Engineer: The target is a bacterial BMC domain-containing protein: MGKAYGFFEIPSVTAAVVALDIMCKTAEVEMVTWEKKLGGRLVTIVIRGDVSAVKQAMEAAQEGGIKQPVVQVVIPNPHEEILKLVWQSANRVIS

The starting nanobody, numbered sequentially along its chain, is: EVQLVESGGGVVQPGGSLRLSCVASRITSSSRHYAWYRQTPGNQRDWLATITPYGTTYYADSVKGRFTVSRDNAKNTVYLQMNSLRPEDTALYYCRDKDYDYWGQGTLVTVSS

A model of the two together, with the target as the first chain:
Amino acid sequence: MGKAYGFFEIPSVTAAVVALDIMCKTAEVEMVTWEKKLGGRLVTIVIRGDVSAVKQAMEAAQEGGIKQPVVQVVIPNPHEEILKLVWQSANRVIS
Amino acid sequence: EVQLVESGGGVVQPGGSLRLSCVASRITSSSRHYAWYRQTPGNQRDWLATITPYGTTYYADSVKGRFTVSRDNAKNTVYLQMNSLRPEDTALYYCRDKDYDYWGQGTLVTVSS
């Protein structure tokens, strides 16, 4: 069974850091990457884990974070083209 | 040294109930995220449930509706109430402090006839 990926888009780097901390403390999820756009005024966090864990982590971050997400989605077992984009991003951030 | 000590494991028949305890020594439990995990031999530890400092609870699908996590901050104790137990719930159960990444030693739960 494949992993689910959560995409959590939020309007500041600091709010993204707080949201990620909540996510990782709430459920068994891991950060895959993040994408900063508009000079850091829009940040998308990508996490992965079992679908229930990802959903609950993102719910907790929405409720407990310092800013509301602009958009968020959970994609169970994403298409390989999504995975390519996500992991290309991860290679740039991790490297 | 911070210690998390689990207890309450034992042998129970399918359909039965057990309550596990996790006592946190040398730390204030009220500010921490505590989670329960379980492990069978040769497998990774599976996340089951989390309780936040504010009392909000989260569950893996495999145990939602059957297991309830709770806390008693006066006793620095976290509980896992396990109902409607099944043979596949047989495992070593661990509690974890998610803020500082401390683990307990585990308590064994066996569900069999």

Analyst: All structures and outcomes here come from a prediction model, with no binding measured.

Engineer: Does putting aspartate in place of the binder's His33 and tyrosine in place of Lys98 help or hurt?

Analyst: It hurts predicted binding badly. His33 in CDR1 and Lys98 in CDR3 both lie against the target's Lys25, and Lys98 hydrogen-bonds to the backbone of target Cys24 and Ala27. Tyrosine probably cannot reproduce those bonds, and no reliable pose emerges.

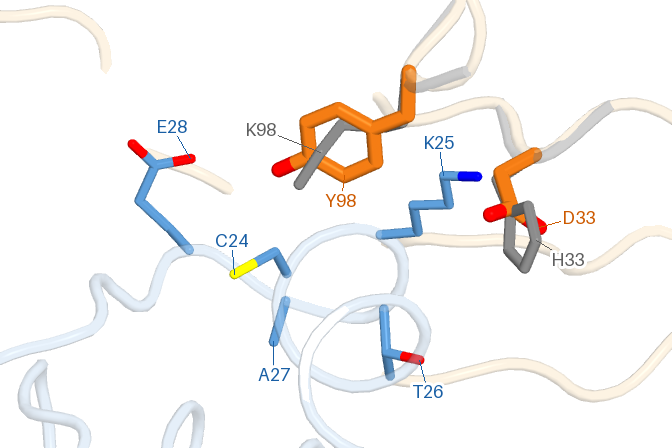
Asp33 and Tyr98 overlaid on the earlier pose near target Cys24 to Glu28, with old side chains gray, new ones orange and target residues blue. The close-ups each come from a single predicted structure, whose polar contacts are dashed; the discussion ignores those that don't recur across predictions.

Engineer: Is the binder worse with arginine in place of Lys98 and asparagine in place of Asp99?

Analyst: Yes, it is predicted to bind far worse, with no dependable placement. Arginine keeps the charge but is bulkier, while asparagine cannot keep Asp99's salt bridge to target Lys25. Either could be responsible.

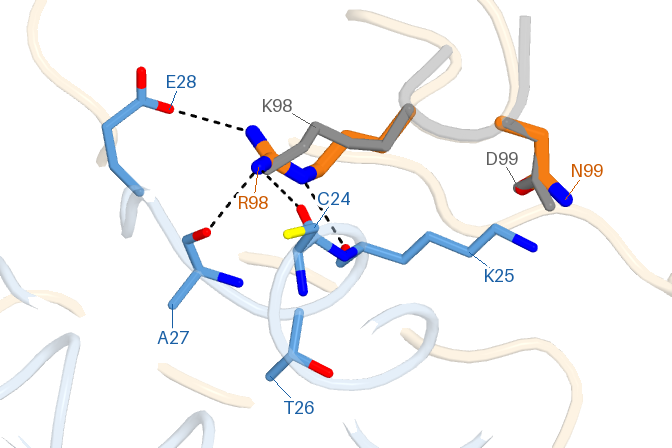
Arg98 and Asn99 near target Cys24 to Glu28.

Engineer: Is a design with tyrosine in place of His33 and glycine in place of Asp101 a stronger binder?

Analyst: Yes, much stronger in the model, so both mutations carry forward. Tyr33 reaches target Thr26 as well as Lys25, and the binder's Lys98 gains a salt bridge to target Glu28. Position 101 in CDR3 has no lasting contact either way. The larger ring may cover more surface, and removing Asp101's charge may free Lys98, but the credit cannot be divided.

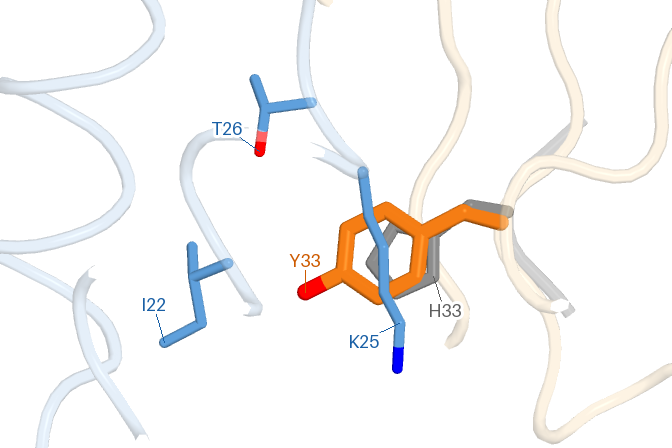
Tyrosine in place of His33, near target Ile22, Lys25 and Thr26.

Engineer: Does glutamine in place of Thr50, with arginine in place of Lys98, help or hurt?

Analyst: It hurts severely against the best design so far, and the model finds no convincing pose. Thr50 in CDR2 sits against target Thr26 and hydrogen-bonds to its backbone. Glutamine may be too long for that spot, though Arg98 could also contribute.

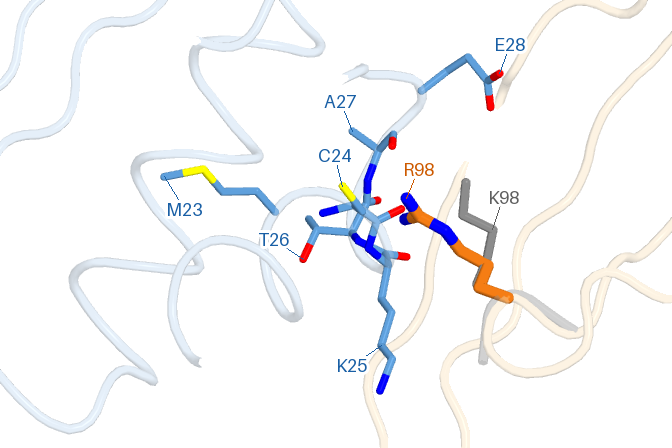
Arg98 overlaid on the earlier pose near target Met23 to Glu28.

Engineer: Is the binder worse with phenylalanine in place of Tyr34 and arginine in place of Lys98?

Analyst: Yes, computed binding is worse. Position 34 in CDR1 makes no steady contact with either ring. Arg98 keeps lysine's contacts and adds backbone hydrogen bonds to target Lys25 and Ala27, so the contacts don't explain the decline.

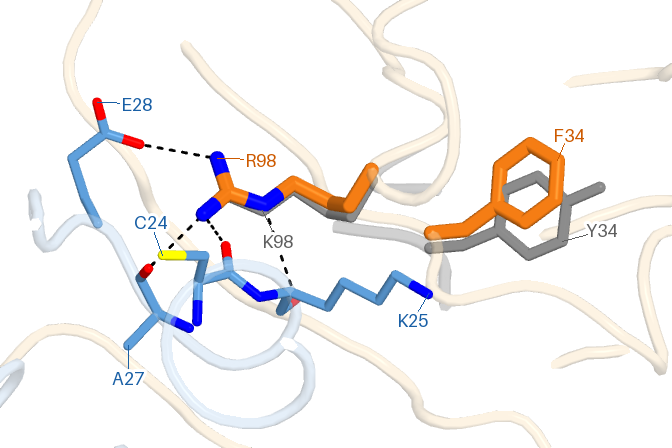
Arg98 and Phe34, with target Cys24, Lys25, Ala27 and Glu28.

Engineer: Is the design stronger with valine in place of Tyr33 and asparagine in place of Arg96?

Analyst: No, it is expected to be far weaker, and its position is uncertain. Valine probably cannot cover target Lys25 and Thr26 as the ring does. Arg96 in CDR3 only grazes target Glu28 in the best design so far, but asparagine removes a positive charge near that acid.

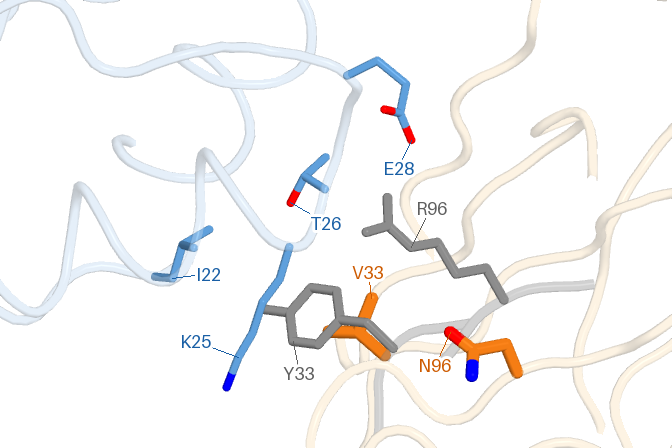
Val33 and Asn96 near target Ile22, Lys25, Thr26 and Glu28.

Engineer: Does glutamine in place of Tyr33, with asparagine in place of Tyr58, help or hurt?

Analyst: It hurts greatly in the prediction, leaving no trustworthy pose. Tyr58 in CDR2 spreads across target Thr26, Gln56 and Ala60, while Tyr33 covers Lys25 and Thr26. Smaller polar amides likely offer too little surface to replace the rings.

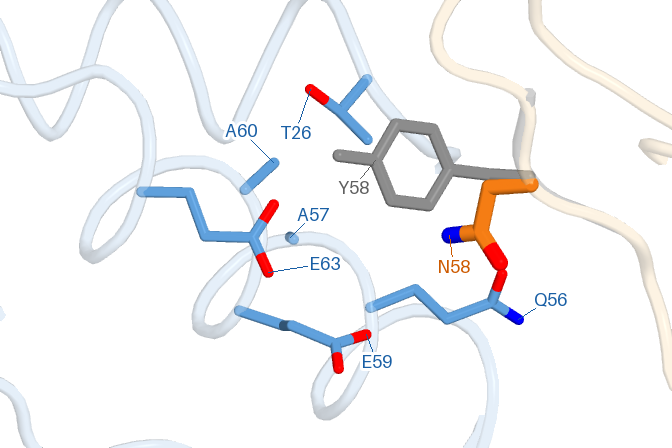
Asn58 overlaid on the earlier pose near target Thr26, Gln56 and Ala60.

Engineer: Is the binder worse with aspartate in place of Thr50 and tyrosine in place of Arg96?

Analyst: Yes, far worse in the model, which cannot settle on a pose. Aspartate normally cannot donate a hydrogen bond as threonine can, so the link to target Thr26's backbone may fail. Tyr96 also gives up the positive charge near target Glu28.

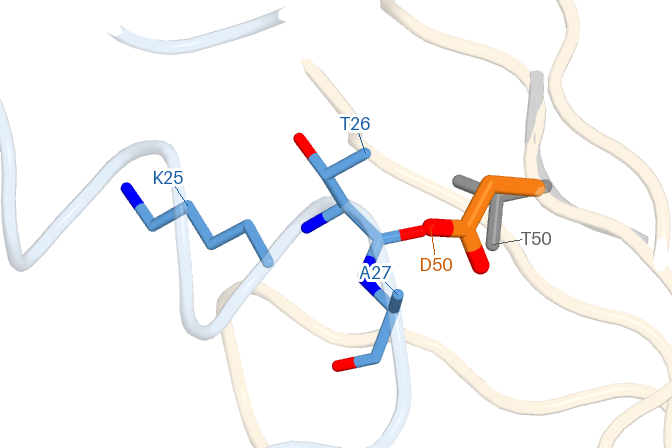
Asp50 overlaid on the earlier pose near target Lys25, Thr26 and Ala27.

Engineer: Does phenylalanine in place of Tyr33, with histidine in place of Lys98, make a stronger binder?

Analyst: No, a much weaker one is predicted, without a reliable pose. Phenylalanine keeps a ring to set against target Lys25. Histidine, shorter than lysine and mostly uncharged, seems the likelier problem, being poorly suited to reaching both target Cys24's backbone and Glu28.

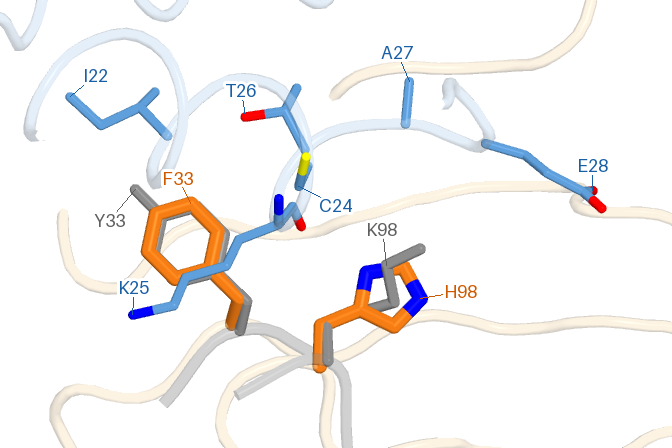
His98 and Phe33 near target Ile22 and Cys24 to Glu28.

Engineer: Does aspartate in place of the binder's Thr28, with asparagine in place of its Thr56, help or hurt?

Analyst: It helps predicted binding, and both mutations are kept. Neither threonine holds a target contact, nor does Asp28 in CDR1, and Asn56 in CDR2 just brushes target Glu63. However, the binder's Tyr58 now hydrogen-bonds to Glu63, and its framework Trp47 bonds to target Thr26's backbone and meets Gln56. Binder Asp61 loses its hydrogen bond to target Ser52. This suggests a small shift in how the nanobody sits.

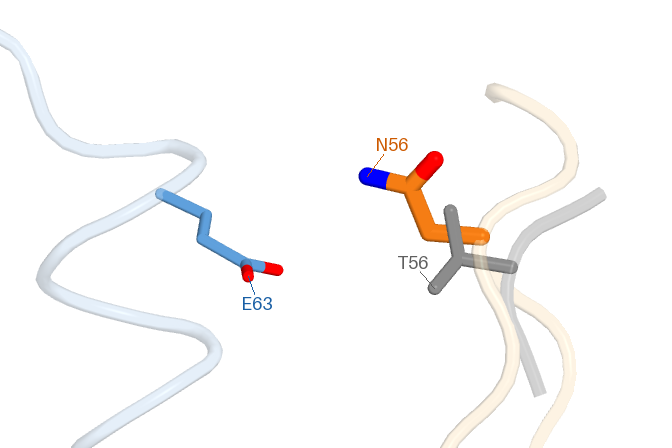
Asparagine in place of binder Thr56, beside target Glu63.

Engineer: Is the binder worse with aspartate in place of Asn56 and leucine in place of Tyr58?

Analyst: Yes, modelled binding falls far below the best design so far, with no clear pose. Leucine lacks the ring that covers target Thr26, Gln56 and Ala60, and the hydroxyl for Glu63. Asp56 may also repel that glutamate.

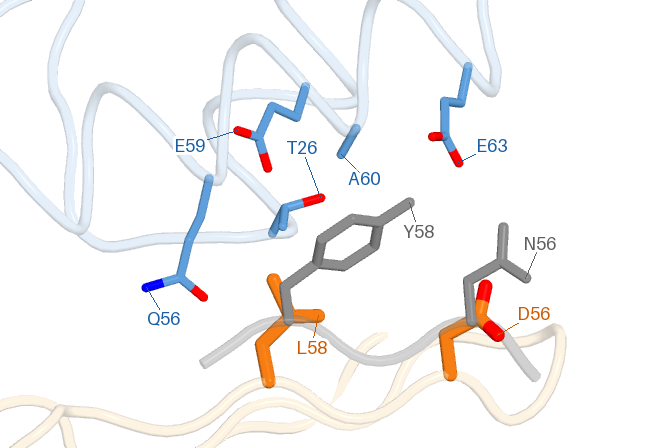
Leu58 and Asp56 near target Thr26, Gln56, Ala60 and Glu63.

Engineer: Is the design stronger with threonine back in place of Asp28 and asparagine in place of Asp99?

Analyst: No, it is predicted to be weaker. Asn99 still touches target Lys25 but loses the salt bridge. The binder's Trp47 and Tyr58 also lose their recent gains, while its Asp61 bonds to target Ser52 again. Binder position 28 stays off the target, so any role it has is probably indirect.

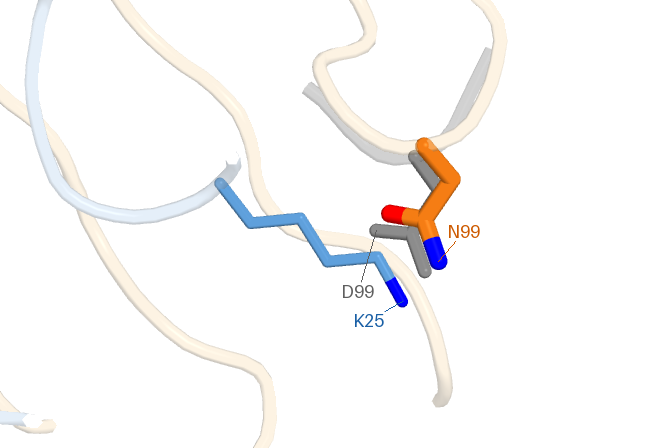
Asparagine in place of Asp99, beside target Lys25.

Engineer: Does lysine in place of Arg96, with glutamate in place of Asp99, help or hurt?

Analyst: Neither: computed binding is about the same, and the pair is not kept. Lys96 loses the salt bridge that Arg96 makes with target Glu28 in the best design so far. Glu99 touches target Lys25 without aspartate's salt bridge. Both charges are preserved, so perhaps overall charge matters more here than exact pairing.

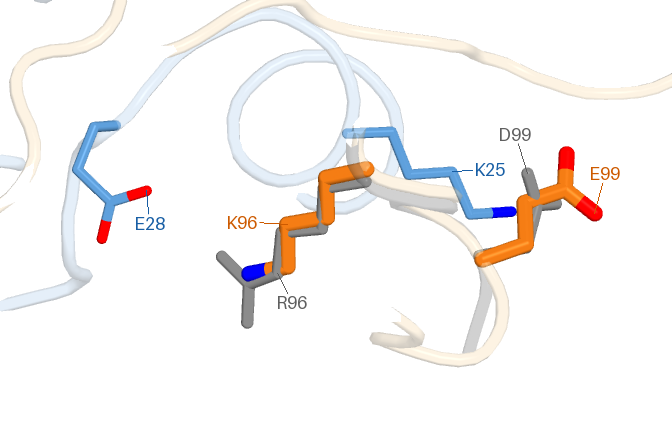
Glu99 and Lys96 near target Lys25 and Glu28.

Engineer: Is the binder worse with threonine in place of Ser31 and phenylalanine in place of Tyr34?

Analyst: No, it is expected to bind about the same, and neither is adopted. Both CDR1 positions lack steady contacts before and after, though binder Tyr58 now touches target Glu59. With Phe34 tolerated here, Arg98 looks the likelier cause of their earlier joint decline.

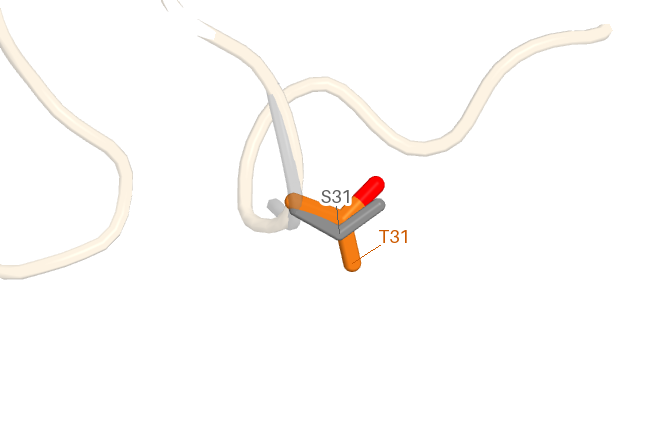
Threonine in place of Ser31, with no target residue close enough to draw.

Engineer: Is the design stronger with phenylalanine in place of Tyr33 and proline in place of Tyr58?

Analyst: No, it is far weaker in the model. Phe33 keeps target Lys25 and adds Ile22, but Pro58 retains only target Thr26 and Gln56, losing Ala60 and the Glu63 hydrogen bond. The binder's Trp47 and Asp61 lose contacts too, and new ones from its Tyr54 and Asn56 evidently don't compensate. Losing the ring at 58 is the likelier cause.

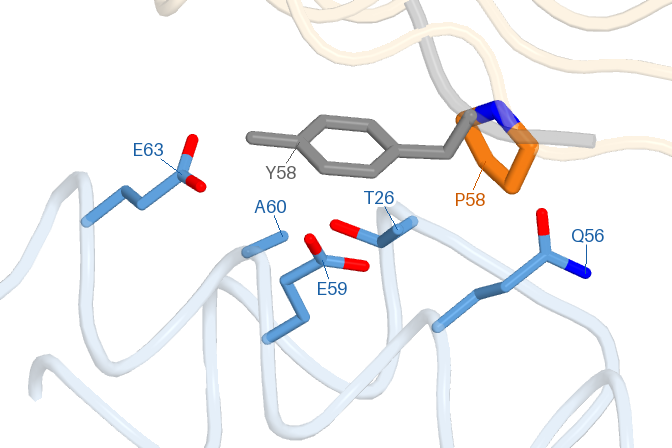
Pro58 near target Thr26, Gln56, Ala60 and Glu63.

Engineer: Does phenylalanine in place of Ser29, with isoleucine in place of Arg32, help or hurt?

Analyst: Neither, as predicted binding hardly moves. These CDR1 positions make no lasting target contact, old or new, so the greasier side chains apparently find nothing to grip. Binder Tyr58 again touches target Glu59, and the pair is dropped.

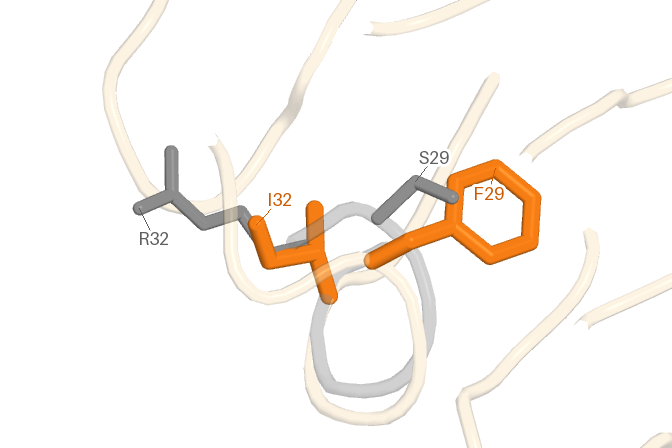
Phe29 and Ile32, with no target residue close enough to draw.

Engineer: Which design is best overall?

Analyst: The one carrying Asp28, Tyr33, Asn56 and Gly101. It is predicted to bind far better than the start, with moderate confidence in its interface. Its sequence is: EVQLVESGGGVVQPGGSLRLSCVASRIDSSSRYYAWYRQTPGNQRDWLATITPYGNTYYADSVKGRFTVSRDNAKNTVYLQMNSLRPEDTALYYCRDKDYGYWGQGTLVTVSS

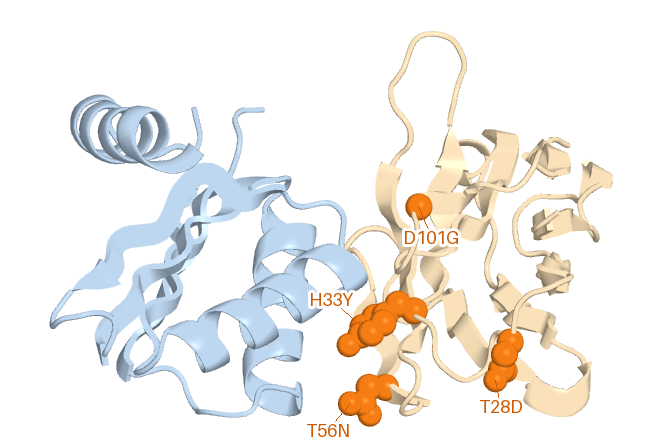
The final complex, with the target pale blue, the binder pale orange and the changed side chains as orange spheres.

Engineer: What does this target want from a binder?

Analyst: The predictions favor gripping the target from Cys24 to Glu28, along with the helix from Ser52 to Glu63. On the binder, that means a tyrosine at 33 against target Lys25, a small hydrogen-bond donor like Thr50 at target Thr26, and Tyr58 across the helix with its hydroxyl reaching Glu63. Framework Tyr37 bonds to target Glu28, and Trp47 lies between that loop and the helix, though neither is varied here.

In CDR3, they favor lysine at 98 for the target's exposed backbone and Glu28, a positive charge at 96 near Glu28, and an acid at 99 facing Lys25. Asp28, Asn56 and Gly101 accompany gains with little or no direct contact.

They argue against replacing Lys98, even with arginine, losing the ring at 33 or 58, putting glutamine or aspartate at 50, or neutralizing 96 or 99. Because the mutations come in pairs, each of these preferences remains an inference.